# Designing a minibinder against a LuxR C-terminal-related transcriptional regulator from Niveibacterium

Target sequence: MHPACEVIATDTAPRAVLTAREQQVLNAVMRGERNREIAQALQISVKTVEHHRATLMRKAGARTAADLAARVLSGRLRIVTNKPVVT

Starting binder: SPSRPVILTMRVGKPYTLLVLAREEELEDQIRFHVERAAVLPLAGVYNFLAKMTFSVKKSDSRRERRRKIREALRILFRKLMEEIEKREAQ

A model of the two together, with the target as the first chain:
């Protein structure tokens, strides 16, 4: 038996611009990873993670990780990707 | 019994992060989760959803078993969210 699941998209419009690195840091912060863990995963210094995190929080208008999570989940977040994205 | 909000997160595929807002309800023999919202965080951007899904874990489950069951439910949710994203990207 599997759970019934209904989903409705609520907001897909881009907002604030994030670099690829800032998006990686955002995703890790949302997973609850600590700065040391993020630095190790991305192979950068903790100081660099702190800089990306501070910039990301400023762009999102958030003061704490909990505030950021609430903004991400409510759809009131103004975080967008750089355009165009190329890999 | 009263319910309380909880945020659940999981790394899914590469490089997606799933973030879920749910209400946790403690029952006699189980803990029930009522999903209310979800966000999928790809390499770039954010997709937001209202979501409705209910799942439970038993109070007798070990911490490891509870985590496994939660992740299993979140994978089901993630697959549904990705289906919706893919529909909109194809338009």

Every structure and binding effect described here is a computational prediction rather than a measurement.

## Trial 1: L19I and N48P

The binder's Leu19 rests against the target's Met30, Ala69, Val72 and Leu73. Its Asn48 pairs backbone to backbone with target Thr10 and hydrogen-bonds to the backbone of Val72. These substitutions are predicted to diminish binding, and the starting design is kept. No reliable complex emerges. Proline lacks a backbone NH and probably disrupts strand pairing, though the branched isoleucine may also fit poorly.

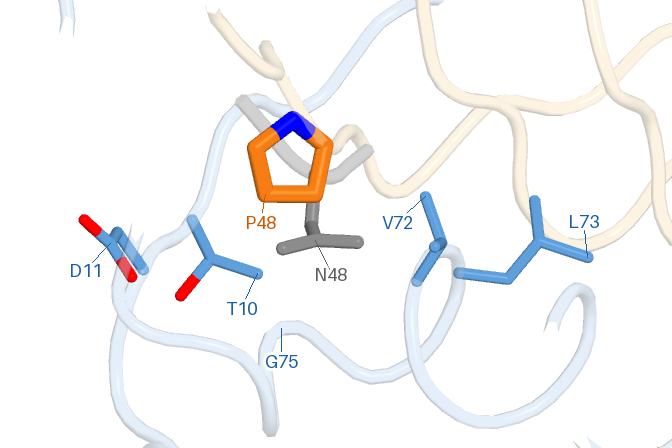
N48P near target Thr10, Val72 and Leu73, with the old side chain gray, the new one orange and target residues blue. These views use one predicted model apiece and draw its polar contacts as dashes; the discussion ignores those that don't recur across predictions.

## Trial 2: L19Y, F49M and L77I

Leu19 again sits on the target's hydrophobic patch, Phe49 contacts target Ile8 and Ala9, and Leu77 grazes target Cys5 and Val7. The combination is predicted to diminish binding sharply and is dropped. Its placement on the target is uncertain. Tyrosine may be too bulky for the patch, but the other substitutions could contribute.

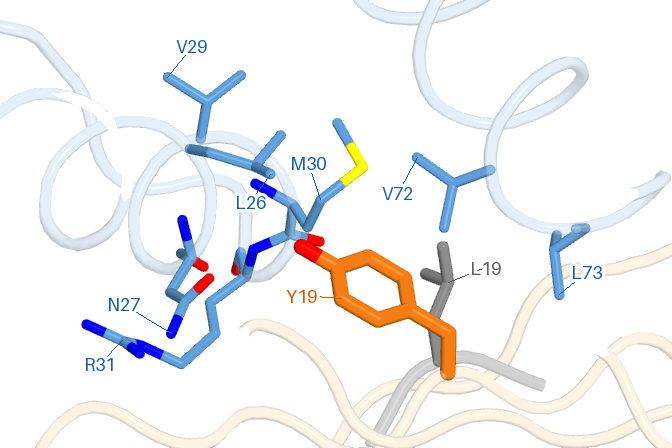
L19Y, overlaid on the earlier design's pose, near target Met30, Val72 and Leu73.

## Trial 3: L50E and L81P

Leu50 pairs with the backbone of target Ile8 and touches Thr10, while Leu81, in the binder's helix, lies against target Val7. This pair is predicted to boost binding and gives the best design so far.

The strand pairing slides by two residues. Glu50 now pairs with target Glu6, displacing the binder's Lys52, and Asn48 pairs with target Ile8. Pro81 and Phe49 meet target Cys5, while Leu19 loses target Ala69 and Val72. The new alignment probably suits the two strands better, though either substitution could have prompted it.

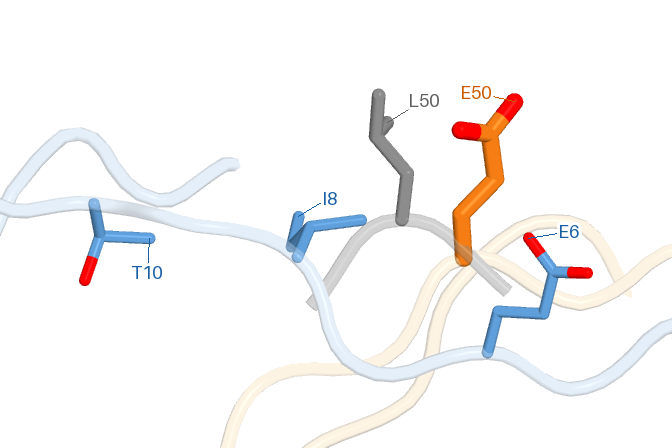
L50E beside target Glu6, Ile8 and Thr10.

## Trial 4: L19A, E50H and A51S

Leu19 now contacts target Met30 and Leu73, Glu50 pairs with target Glu6 and leans on Ile8, and Ala51 touches target Cys5. The variant is predicted to diminish binding greatly and is set aside. It has no dependable docked structure. Alanine at 19 and serine at 51 both reduce hydrophobic surface facing the target, a plausible cause.

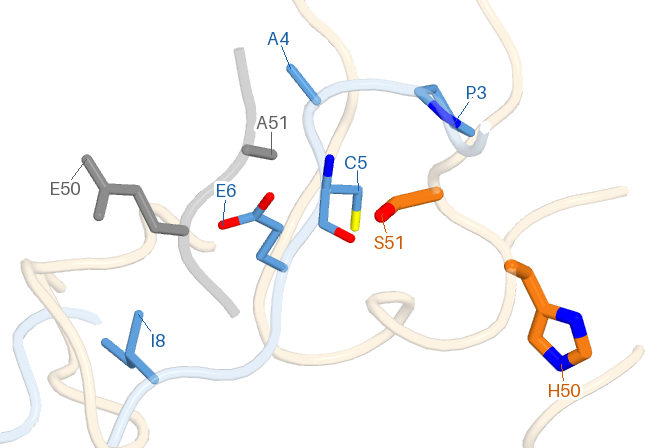
E50H and A51S, overlaid on the earlier design's pose, near target Cys5, Glu6 and Ile8.

## Trial 5: P15S and M53Q

Pro15 is a loop residue without lasting target contact, whereas Met53 covers target Pro3, Ala4 and Cys5. Replacing both is predicted to diminish binding severely, so neither substitution is kept. The complex cannot be modelled with confidence. Polar glutamine may suit this nonpolar stretch poorly, and losing proline may loosen the binder's loop.

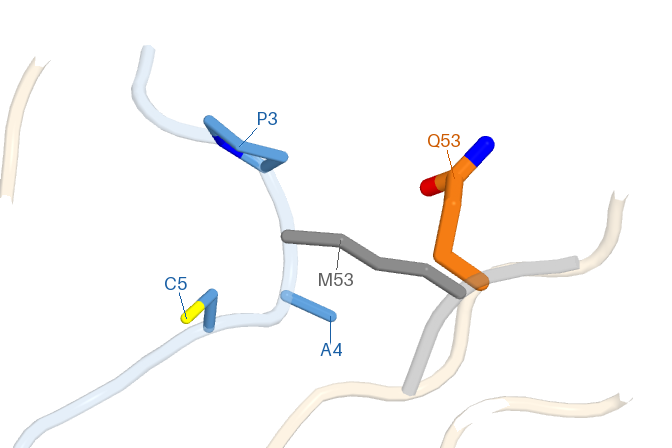
M53Q, overlaid on the earlier design's pose, beside target Pro3, Ala4 and Cys5.

## Trial 6: A44N and N48M

Ala44 touches target Thr81 from a loop. Asn48 pairs with target Ile8 and hydrogen-bonds to the backbone of Val72. Together the substitutions are predicted to diminish binding markedly, and both are discarded. No clear binding arrangement is found. Methionine cannot reproduce the hydrogen bonding of an amide, which may matter, and asparagine may crowd the loop.

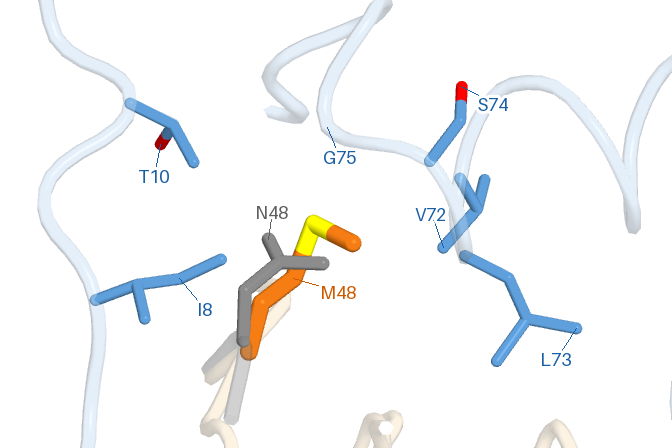
N48M, overlaid on the earlier design's pose, near target Ile8, Val72 and Gly75.

## Trial 7: Q30T, S56T and R88A

The binder's Gln30, Ser56 and Arg88 have no persistent contact with the target in the best design so far. Changing them is predicted to boost binding, and all three substitutions carry forward.

The new residues also stay off the interface. Leu19 regains target Ala69 and Met53 loses target Cys5, which hardly explains the gain. Threonine favors strands, so positions 30 and 56 may steady the binder's sheet.

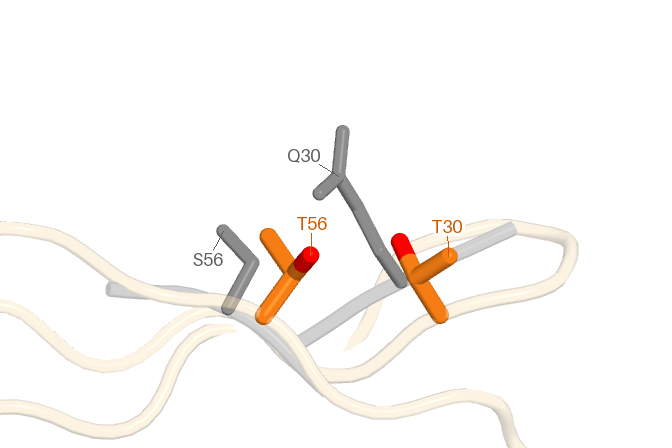
Q30T and S56T, with no target residue near enough to be drawn.

## Trial 8: F33Y and F78I

Phe33 makes no regular contact with the target, while Phe78 reaches target Cys5 from the binder's helix. The pair is predicted to diminish binding heavily and is not retained. With no trustworthy complex, the cause is unclear. An added hydroxyl or a lost aromatic ring could disturb the binder's own packing.

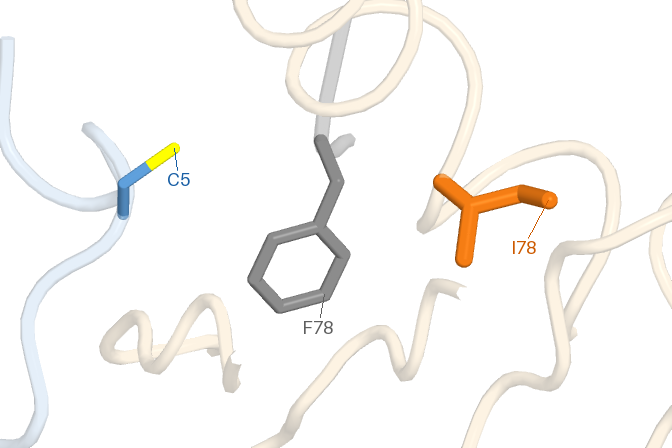
F78I next to target Cys5.

## Trial 9: R11N, L19F and N48H

Arg11 forms a salt bridge with target Glu33 and lies against the like-charged Arg31. Leu19 contacts target Met30, Ala69 and Leu73, and Asn48 links target Ile8, Thr10 and Val72. This set is predicted to diminish binding substantially, leaving the best design so far unchanged.

Asn11 gives up the salt bridge and only brushes target Arg31. Phe19 trades target Ala69 for Arg31, while His48 keeps the hydrogen bonds and meets target Gly75. The lost charge pair and a poorer fit for the phenyl ring are both plausible costs.

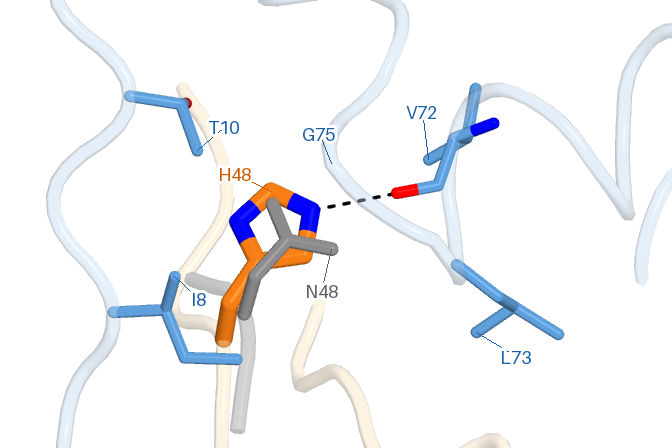
N48H among target Ile8, Thr10, Val72 and Gly75.

## Trial 10: P42S and F78I

Pro42 hydrogen-bonds through its backbone to target Asn27, and Phe78 touches target Cys5. This combination is predicted to boost binding greatly and becomes the best design so far.

The backbone of Ser42 bonds to both Gln23 and Asn27 of the target, and the neighboring Leu43 and Ala44 gain backbone hydrogen bonds to target Thr81. Leu41 loses its bond to target Asn27, and Ile78 only skims target Cys5. Removing proline frees a backbone NH and probably lets the loop settle onto the target. F78I is evidently tolerated here, unlike alongside F33Y, but neither substitution is tested alone.

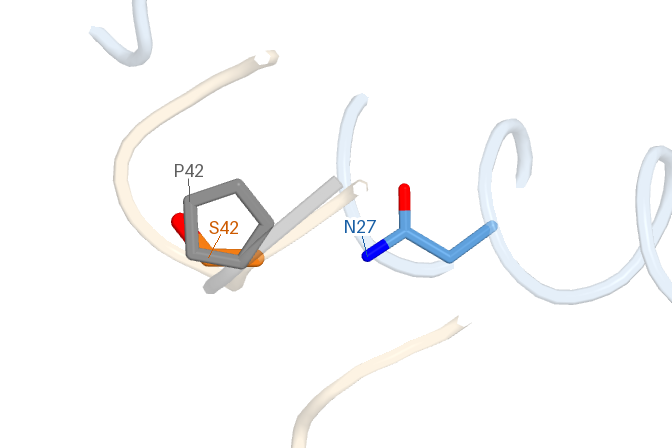
P42S beside target Asn27.

## Trial 11: L21R, E28P and E50L

Leu21 rests on target Leu73, Glu28 lies in a loop off the interface, and Glu50 pairs with target Glu6. These substitutions are predicted to diminish binding considerably and go no further.

Arg21 still touches target Leu73 and Leu50 keeps the strand pairing, but Leu43 and Gly45 lose their hydrogen bonds to target Thr81. A charge beside the hydrophobic patch, or a loop strained by proline, may shift the binder.

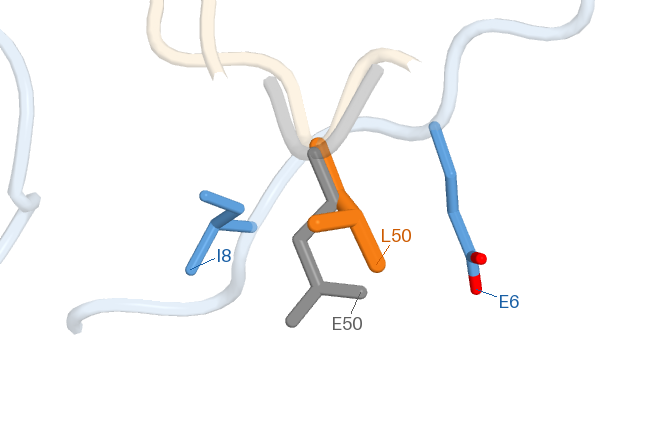
E50L alongside target Glu6 and Ile8.

## Trial 12: V20M, A39V and L43Q

Val20 lightly touches target Leu73, Ala39 grazes target Val72 and Leu73, and the backbone of Leu43 bonds to target Thr81. The variant is predicted to diminish binding steeply and is abandoned.

Val39 presses on target Leu73, Met20 loses contact, and Gln43 exchanges the Thr81 bond for faint contact with target Gln23, Gln24 and Asn27. Thr9 also loses its bond to target Met30. The loop appears to move, and valine may wedge the sheet away from the target.

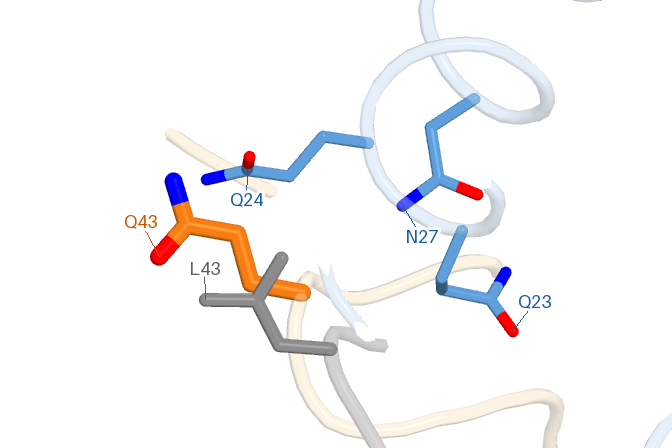
L43Q near target Gln23, Gln24 and Asn27.

## Trial 13: L21A and A38G

Leu21 lies against target Leu73, which Ala38 just reaches. Shortening both is predicted to diminish binding strongly, so the originals stay.

Both positions remain near target Leu73, but Thr9, Arg37 and Asn48 lose contact with target Arg31, Ile8 and Gly75, respectively. Alanine likely buries less of the patch, and flexible glycine may weaken the binder's strand.

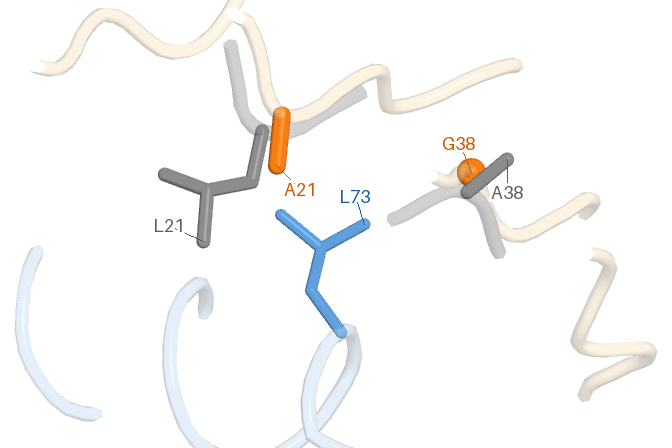
L21A and A38G around target Leu73.

## Trial 14: E50S and I76V

Glu50 pairs with target Glu6 and contacts Ile8, while Ile76 touches target Pro3. The pair is predicted to leave binding essentially unchanged and is not adopted.

Ser50 and Val76 preserve those contacts. The pairing at position 50 runs through the backbone, which probably explains why glutamate is dispensable.

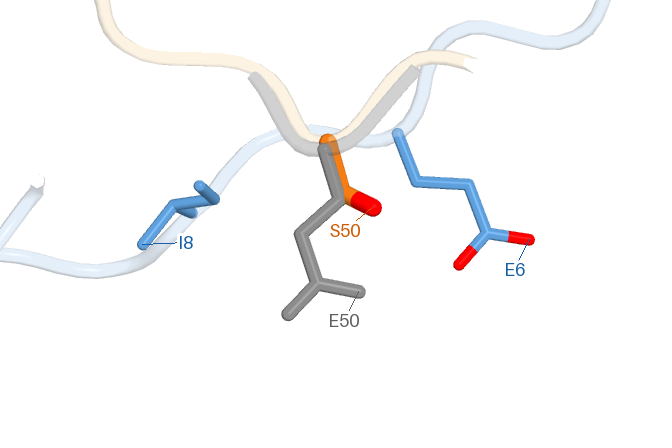
E50S beside target Glu6 and Ile8.

## Trial 15: R37Y, A44Y and V46I

Arg37 touches target Ile8 and hydrogen-bonds to the backbone of Ser74. Ala44 and Val46 pair with the backbones of target Thr81 and Ile79. Replacing all three is predicted to diminish binding by a wide margin, and none of the substitutions is kept.

Those hydrogen bonds disappear, as does the one from Gly45 to target Thr81. Tyr37 merely skims target Leu73, Tyr44 meets target Lys83, and Ile46 contacts target Val72, Leu77 and Ile79. The added bulk at 44 and 46 probably pries the paired backbones apart.

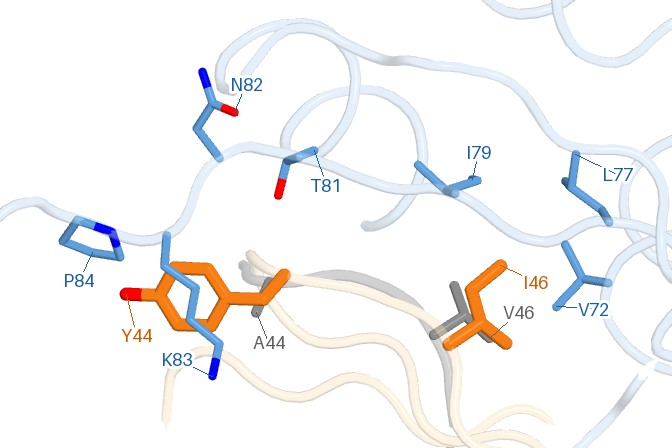
V46I and A44Y near target Val72, Leu77, Ile79, Thr81 and Lys83.

## Trial 16: A39V and P81M

Ala39 sits at the edge of target Val72 and Leu73, and Pro81 contacts target Cys5. The two substitutions are predicted to diminish binding sharply and are dropped. The binder finds no well-defined position. Valine may crowd the patch, as suspected in trial 12, or the longer methionine may upset the strand alignment that arrived with Pro81.

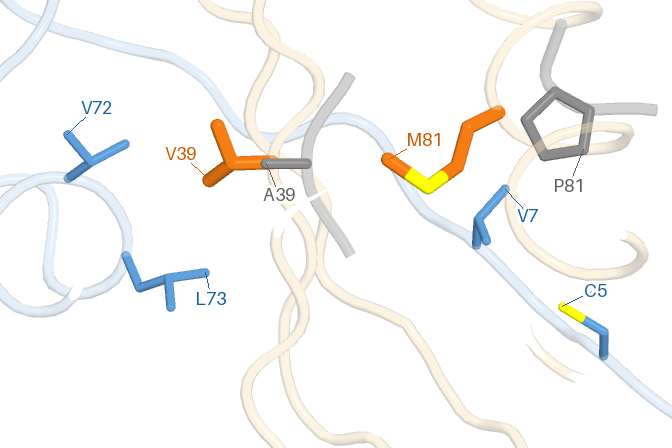
A39V and P81M with target Cys5, Val7, Val72 and Leu73.

## Trial 17: E50D and K52R

Glu50 and Lys52 pair with the backbones of target Glu6 and Ala4. These charge-preserving substitutions are predicted to diminish binding greatly, and the best design so far stands.

Asp50 keeps its contacts, but Arg52 loses the pairing and only brushes target Pro3 and Ala4. Asn48 also loses its close fit against target Ile8 and Gly75. Aspartate is a poor strand former, so the paired segment may fray, though arginine could share the responsibility.

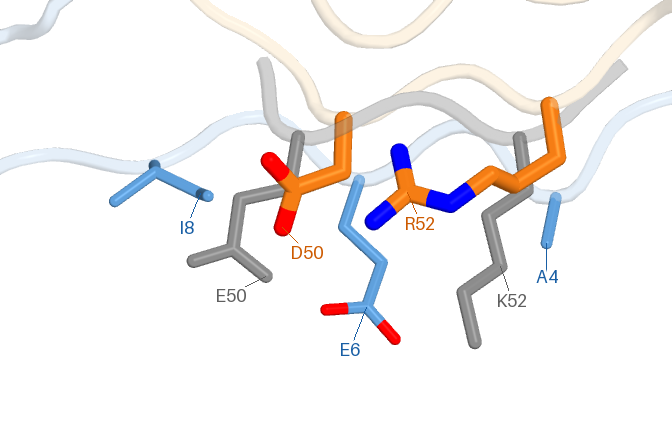
E50D and K52R along target Ala4, Glu6 and Ile8.

## Trial 18: A44G and N48Q

Ala44 hydrogen-bonds to target Thr81. Asn48 bonds to the backbones of target Ile8 and Val72 and fits against Gly75. This pair is predicted to diminish binding markedly and is not carried forward.

Gly44 loses the Thr81 bonds. Gln48 keeps its hydrogen bonds and adds one to target Leu77, but leaves Gly75. Thr9 and Leu19 lose target Met30 and Val72, respectively. Glycine probably loosens the loop, and the longer amide may displace the sheet.

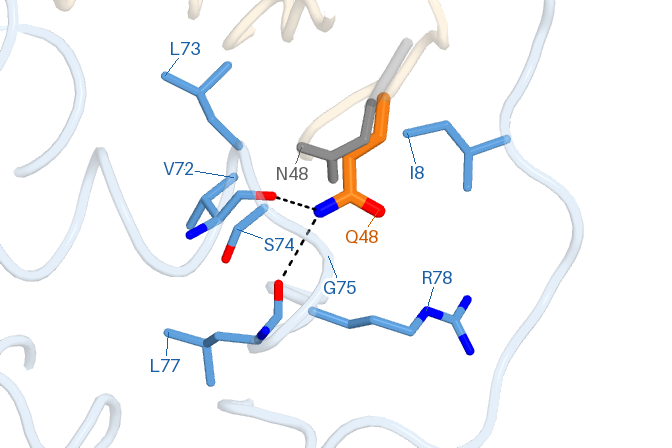
N48Q near target Ile8, Val72, Gly75 and Leu77.

## The final design

The best design overall comes from trial 10 and carries Q30T, P42S, L50E, S56T, F78I, L81P and R88A. Its interface is modelled with confidence, and it is predicted to bind far better than the starting design.

Final binder: SPSRPVILTMRVGKPYTLLVLAREEELEDTIRFHVERAAVLSLAGVYNFEAKMTFTVKKSDSRRERRRKIREALRILIRKPMEEIEKAEAQ

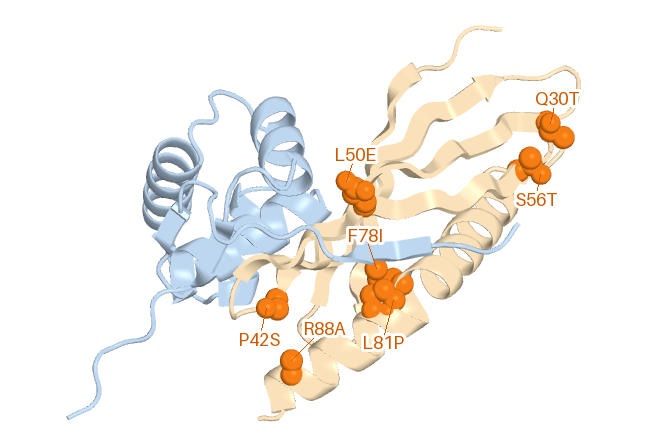
The whole final complex, with the target pale blue, the binder pale orange and side chains that differ from the start as orange spheres.

## What the predictions favor

Since substitutions always come in groups, preferences at single positions are inferences.

The predictions favor backbone pairing with two target segments. Binder positions 48, 50 and 52 pair with target Ile8, Glu6 and Ala4, and positions 44 and 46 with target Thr81 and Ile79. Asparagine is preferred at 48, where it also reaches target Val72, and glutamate or serine suits 50. Serine at 42, alanine at 44 and valine at 46 appear to let the loop lie close to the target.

The hydrophobic patch of target Met30, Ala69, Val72 and Leu73 favors aliphatic side chains, here the binder's Ile7, Leu19, Leu21 and Leu41. Every variant replacing Leu19 or Leu21 fares worse. Nonpolar binder residues at 49, 53, 76, 77 and 81 cover the target from Pro3 to Val7. At the edges, Arg11 supplies a salt bridge to target Glu33, and Arg37 bonds to the backbone of target Ser74.

The predictions argue against proline at 42 or 48, glycine at 38 or 44, extra bulk at 39, 44 or 46, and a charge at 21. Even conservative substitutions deserve caution along the paired strands, where lost backbone hydrogen bonds repeatedly accompany weaker predicted binding.